Researcher: The target is an ABM domain-containing protein from Lipomyces: MTSTPLFMPPYYAVIFTSLLPEHSEEYGETSNEIYELAQGRPGFLGVDSVRDAGGQGATISYWRTEDDVTNFRKLATHRHAQHRGRVTFYERYEVRVAKVEKEYAWKRKEDGVGEYDKK

The starting nanobody, numbered sequentially along its chain, is: QVQLVESGGGVVQPGRSLRLSCAASGSIDNILRMGWYRQAPGKQRELVASITIVKGTTNYADSVKGRFTISRDNSKNTMYLQMNSLKPEDTAVYYCYARVILEIIEFRLDVENYWGQGTQVTVSS

In silico complex, binder last:
Amino acid sequence: MTSTPLFMPPYYAVIFTSLLPEHSEEYGETSNEIYELAQGRPGFLGVDSVRDAGGQGATISYWRTEDDVTNFRKLATHRHAQHRGRVTFYERYEVRVAKVEKEYAWKRKEDGVGEYDKK
Amino acid sequence: QVQLVESGGGVVQPGRSLRLSCAASGSIDNILRMGWYRQAPGKQRELVASITIVKGTTNYADSVKGRFTISRDNSKNTMYLQMNSLKPEDTAVYYCYARVILEIIEFRLDVENYWGQGTQVTVSS
């Protein structure tokens, strides 16, 4: 899983790792909506997401500044106590926020295209 | 909390037009999508039209395509439904709705719909 080097460090990665129960198909439905929402927000650079058959997964979103991350999360009303949502689907999850200071990329076959080391 | 207030309903003859309005207030920064449903007596509520807040993408029920147009005025937080060439089959209570973000986790949304009180549209001679 990689993002493109066209993000140009420095930037921030929000790293969400998690484990879902094996039969959690109710879990994910609105990924297109959040992608459209994020593309309208200041500082959104991109997102990578994977999940294996055993429920282990990682979702990494990329943002220009730490304030951009905070402002995106402020869009939620946080009223899930009355309308329990996706938080209860996880066995566990972890969130890490990292500043990305360097990046590089490589690509097989069309290798000359993958030399975007302009950090 | 989001509050939605509809207006513009009424009684009109077939072939005429009406314009419905829905004013949103309260915690409106959390709205993803707004739109209209309608419910005729003895029938289930059905989607009429919707519009997304960020891109303005519209969606229409087949029965109203070409006749109804949804739009927004961001400066007034108001959504409109222009209903042209009205037919008796369009008779219903029209409800404004807003799809609101409850939570964001793992780059995913939990959402809830908020509804207005409804406005009656009656198309008859």

Modeller: Every structure and every effect on binding here comes from computation, not experiment.

Researcher: Does K55->R/F107->I/R108->Y in the binder weaken binding?

Modeller: Yes, it is predicted to, greatly. In the parent sequence, CDR3's F107 fills a pocket lined by target I34, Y35, F44 and F72, and binder R108 hydrogen-bonds to target Y27. The variant has no reliable placement. Isoleucine may underfill the pocket, but no change is isolated.

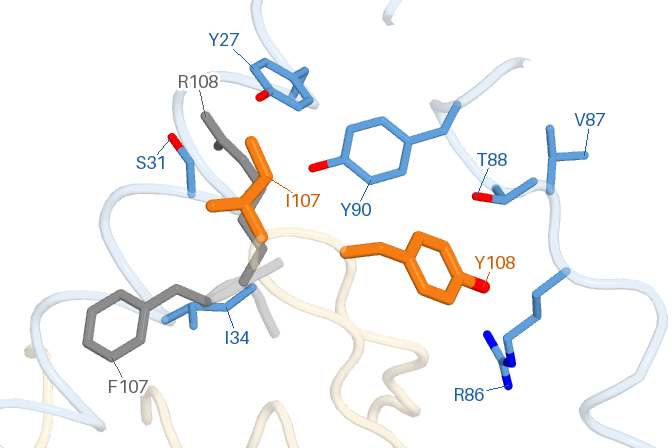
F107->I/R108->Y near target Y27, I34 and R86, with old side chains gray, new ones orange and target residues blue. These views use one predicted model apiece and draw its polar contacts as dashes; the description keeps to bonds found in a majority of the models.

Researcher: Tighter or looser binding after K55->L?

Modeller: Looser, as modelled. Either side chain at this CDR2 position rests against target E36, so local contacts don't explain it. Farther away, binder E106 loses its salt bridge to target R51.

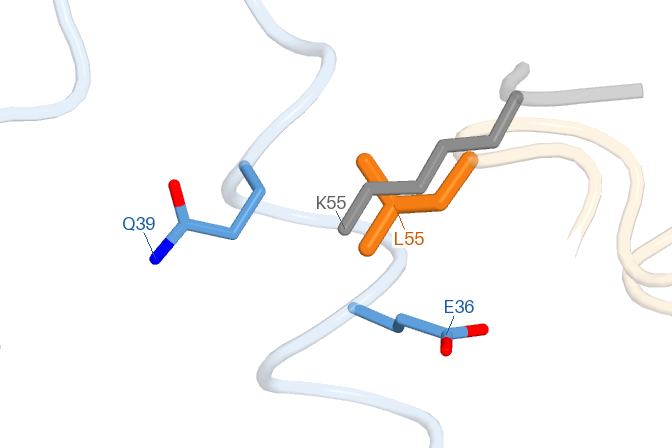
K55->L near target E36 and Q39.

Researcher: Can you tell me whether R99->H/L102->Y/E106->I/E112->Q improves or worsens binding?

Modeller: It worsens predicted binding sharply, leaving no dependable structure. In the parent's CDR3, R99 pairs with target E33, while E106 pairs with target R51 and hydrogen-bonds to target Y27, T59 and Y90. Removing those charges may contribute.

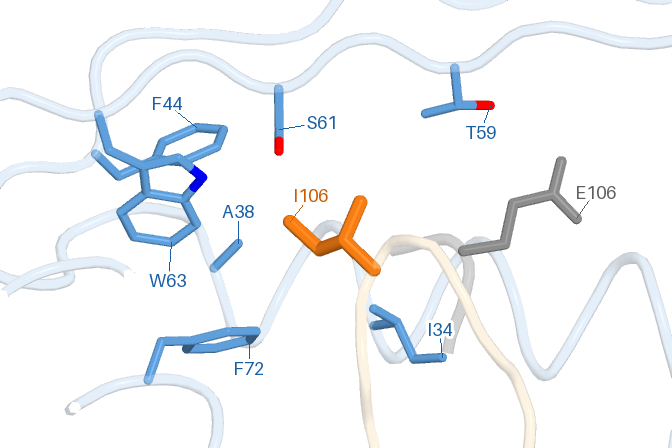
E106->I near target I34, T59 and F72.

Researcher: Up, down, or flat: binding after I105->F/R108->M/D110->N?

Modeller: Far down in the prediction, with the binder's position uncertain. The parent's I105 nestles among target F16, Y90 and Y93, and its D110 forms a salt bridge with target R86. Crowding or lost polar contacts could be responsible.

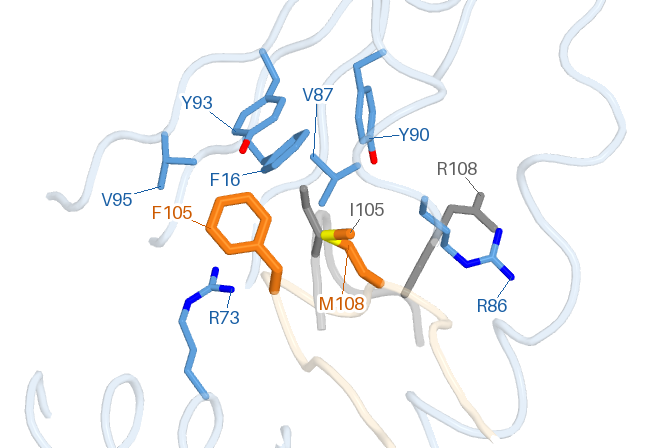
I105->F/R108->M laid onto the parent's pose, near target F16, R86 and Y93.

Researcher: Compared with the parent sequence, does the R108->G variant bind better?

Modeller: No, computed binding declines steeply, and no convincing complex emerges. The arginine lies against target Y27 and R86. Glycine cannot supply that packing and may make CDR3 too flexible.

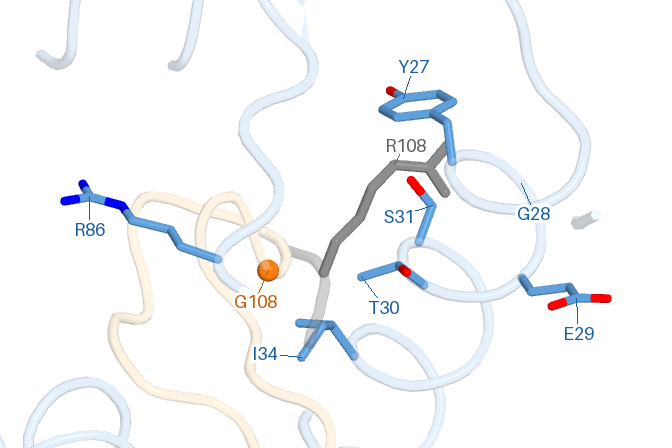
R108->G near target Y27 and R86.

Researcher: Does R33->K weaken binding?

Modeller: No, it strengthens predicted binding and joins the parent sequence. In CDR1, arginine only grazes target E33, whereas lysine forms a salt bridge with it. Both are positive, so the shorter side chain probably fits the geometry better.

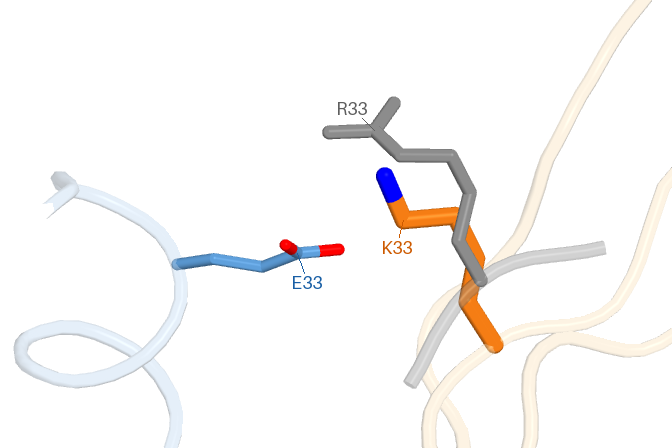
R33->K beside target E33.

Researcher: Tighter or looser after R99->H/L102->H/E106->I?

Modeller: Much looser by prediction, with no trustworthy pose. The side chains that pair with target E33 and R51 are again replaced, as is the leucine touching target H83. The recurrence casts suspicion on R99->H and E106->I without separating them.

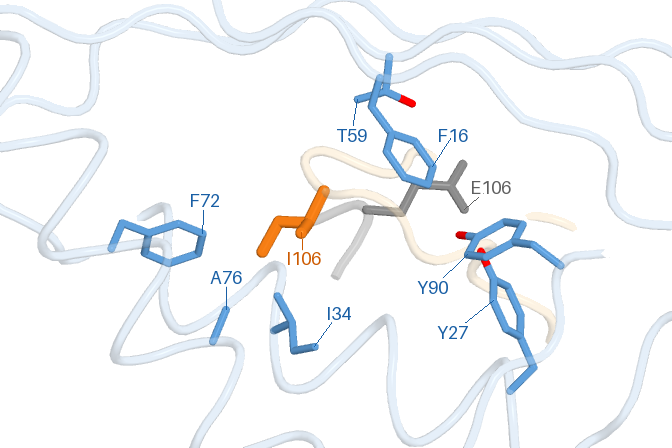
E106->I near target Y27, T59 and Y90.

Researcher: Does E103->K/E106->G/R108->A/D110->W improve or worsen binding?

Modeller: It improves modelled binding, and all four changes carry forward. Binder K103 gives up a salt bridge to target R73, and G106 sheds the glutamate's polar network. However, A108 now sits against target F16 and Y90, while W110 trades a salt bridge with target R86 for packing against target T88, Y90 and Y93 and hydrogen bonds to T88 and the V87 backbone. Covering this aromatic patch may outweigh the losses, though no single change can take the credit.

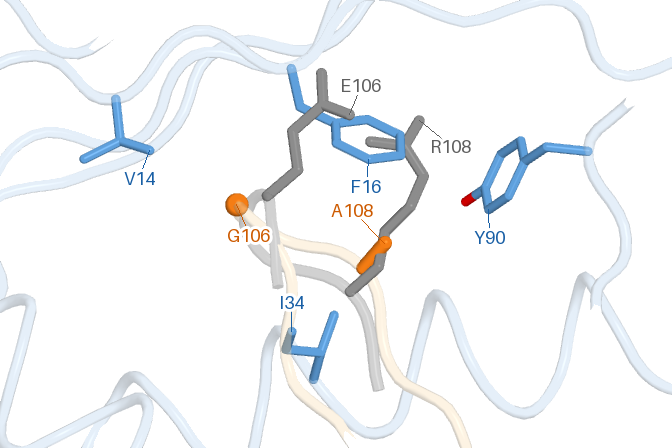
E106->G/R108->A near target V14, F16 and Y90, with the old binder laid onto the new pose.

Researcher: Up, down, or flat: binding after K55->L in this parent sequence?

Modeller: About flat in the prediction, so lysine stays. Both residues contact target E36. Binder T52 gains a hydrogen bond to that glutamate while binder E112 loses one to target H83, perhaps an even trade.

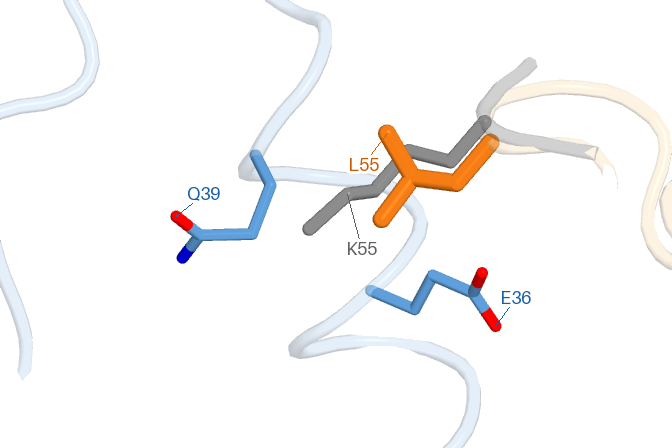
K55->L beside target E36 and Q39.

Researcher: Against the parent sequence, does N30->L improve binding?

Modeller: No, expected binding declines greatly. This CDR1 asparagine hydrogen-bonds to the backbone of target L75 and A76. Leucine's side chain cannot, and touches target H78 instead, while binder K33 loses its bridge to target E33. The asparagine seems to anchor CDR1.

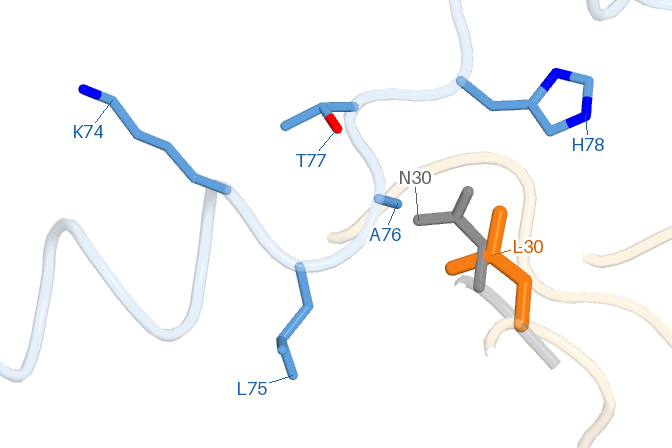
N30->L near target L75, A76 and H78.

Researcher: Does T57->D/L102->F/G106->S/L109->H weaken binding?

Modeller: Yes, severely in the model, which cannot place the binder reliably. The parent's T57 hydrogen-bonds to target E36, which aspartate might repel. Its L109 leans on target T30, E33 and I34, a helical surface that may suit polar histidine less well.

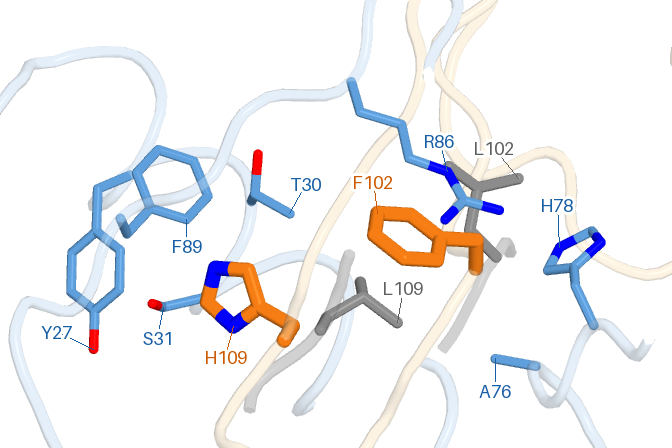
L102->F/L109->H near target T30, H78 and R86.

Researcher: Tighter or looser after V100->S/I101->L/F107->Y?

Modeller: Far looser, as computed, and the binder shifts. L101 lacks isoleucine's contact with target L37 and its backbone bond to target T77. Binder Y107 stays in the pocket but loses target Y35, F44 and F72. Its hydroxyl may be unwelcome there, though the accompanying changes cloud that reading.

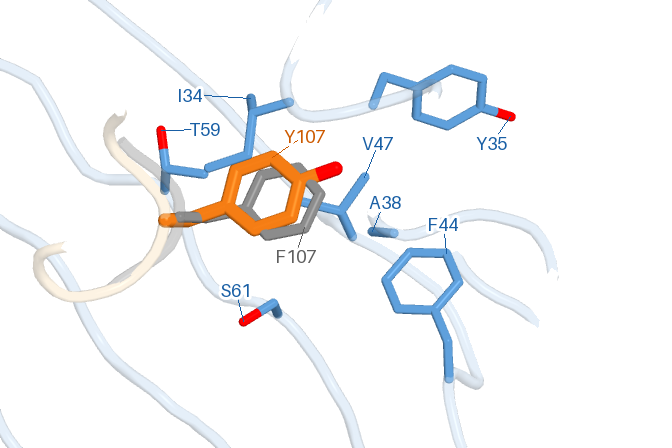
F107->Y among target I34, Y35, F44 and S61.

Researcher: Can you tell me whether G106->M/A108->F/W110->Y/N113->E improves or worsens binding?

Modeller: It worsens predicted binding drastically, and the new contacts are uncertain. The parent's small G106 and A108 lie near target F16, where bulk may not fit. Tyrosine may also fail to reproduce tryptophan's fit against target Y90 and Y93.

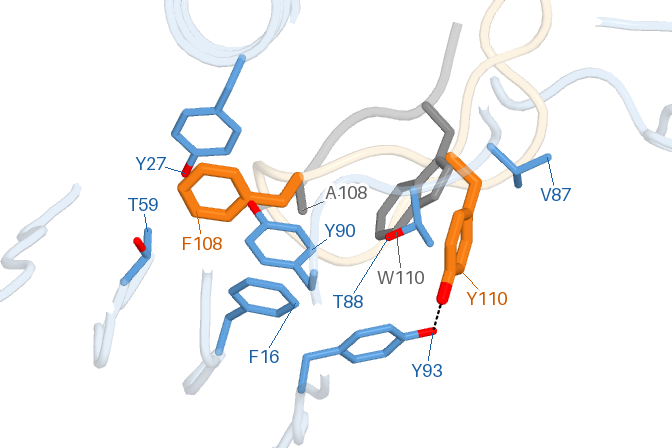
A108->F/W110->Y near target F16, Y90 and Y93.

Researcher: Up, down, or flat after V54->F/K55->L/K103->E?

Modeller: Up, by prediction, and all three enter the parent sequence. In CDR2, valine only brushes target L37, while phenylalanine settles against target L37 and L75. Binder L55 keeps the contact with target E36. Restored E103 pairs with target R73 and hydrogen-bonds to target H78, where lysine did little. Hydrophobic coverage and charge matching plausibly both help.

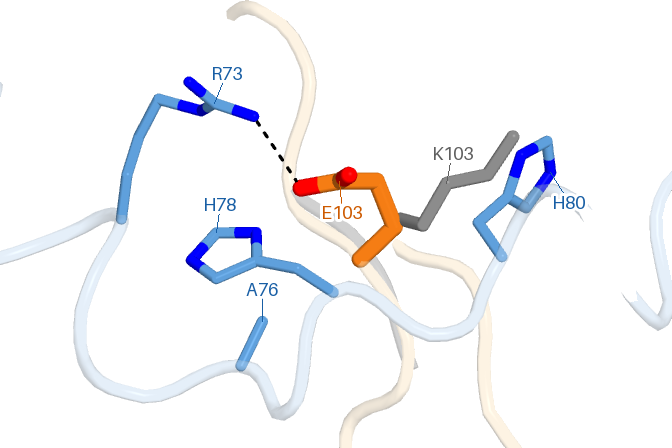
K103->E near target R73, H78 and H80.

Researcher: Compared with that parent sequence, does E103->G/W110->D/V111->A bind better?

Modeller: No, modelled binding declines. Glycine forfeits the bonds to target R73 and H78, and aspartate loses tryptophan's packing against target Y90 and Y93. Binder V111 makes little contact to begin with, so the other two changes are likelier causes.

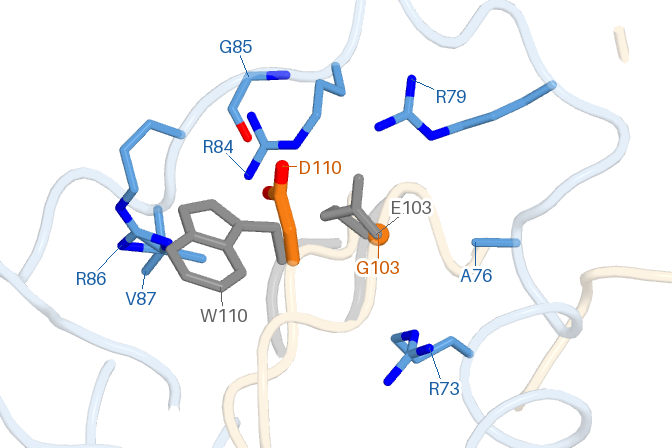
E103->G/W110->D near target R73, R86 and V87.

Researcher: Which design is best overall?

Modeller: The one carrying R33->K/V54->F/K55->L/E106->G/R108->A/D110->W, predicted to bind far better than the start through a confidently modelled interface: QVQLVESGGGVVQPGRSLRLSCAASGSIDNILKMGWYRQAPGKQRELVASITIFLGTTNYADSVKGRFTISRDNSKNTMYLQMNSLKPEDTAVYYCYARVILEIIGFALWVENYWGQGTQVTVSS

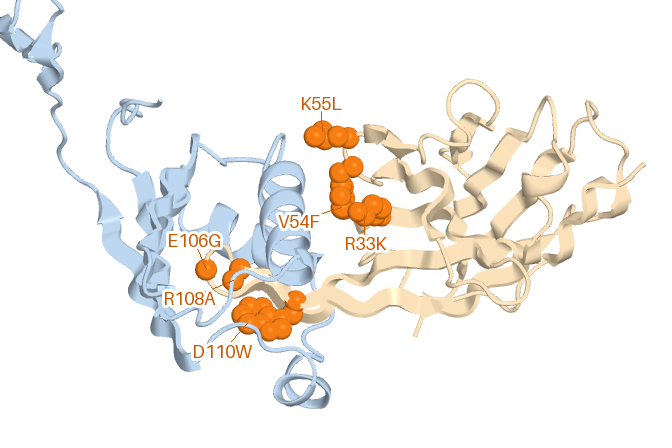
The final complex, with the target pale blue, the binder pale orange and side chains that differ from the start as orange spheres.

Researcher: What does this target want from a binder?

Modeller: The predictions favor a largely hydrophobic CDR3: F107 in the pocket around target F44 and F72, I101 and L109 against the target's helices, and I105, A108 and W110 on the patch formed by target F16, Y90 and Y93. Binder F54 extends that coverage.

Around it, they favor matched polar groups: binder N30 for the target's backbone, positive K33 and R99 for target E29 and E33, T52 and T57 for target E36, and negative E103 for target R73. Leucine at binder position 55 shows no benefit alone.

The clearest things to avoid in the binder are leucine at 30 and, at least in the starting loop, glycine at 108. Replacing R99 or F107, or putting bulky hydrophobic residues at 106 and 108, also looks unfavorable, although that evidence comes only from combined changes.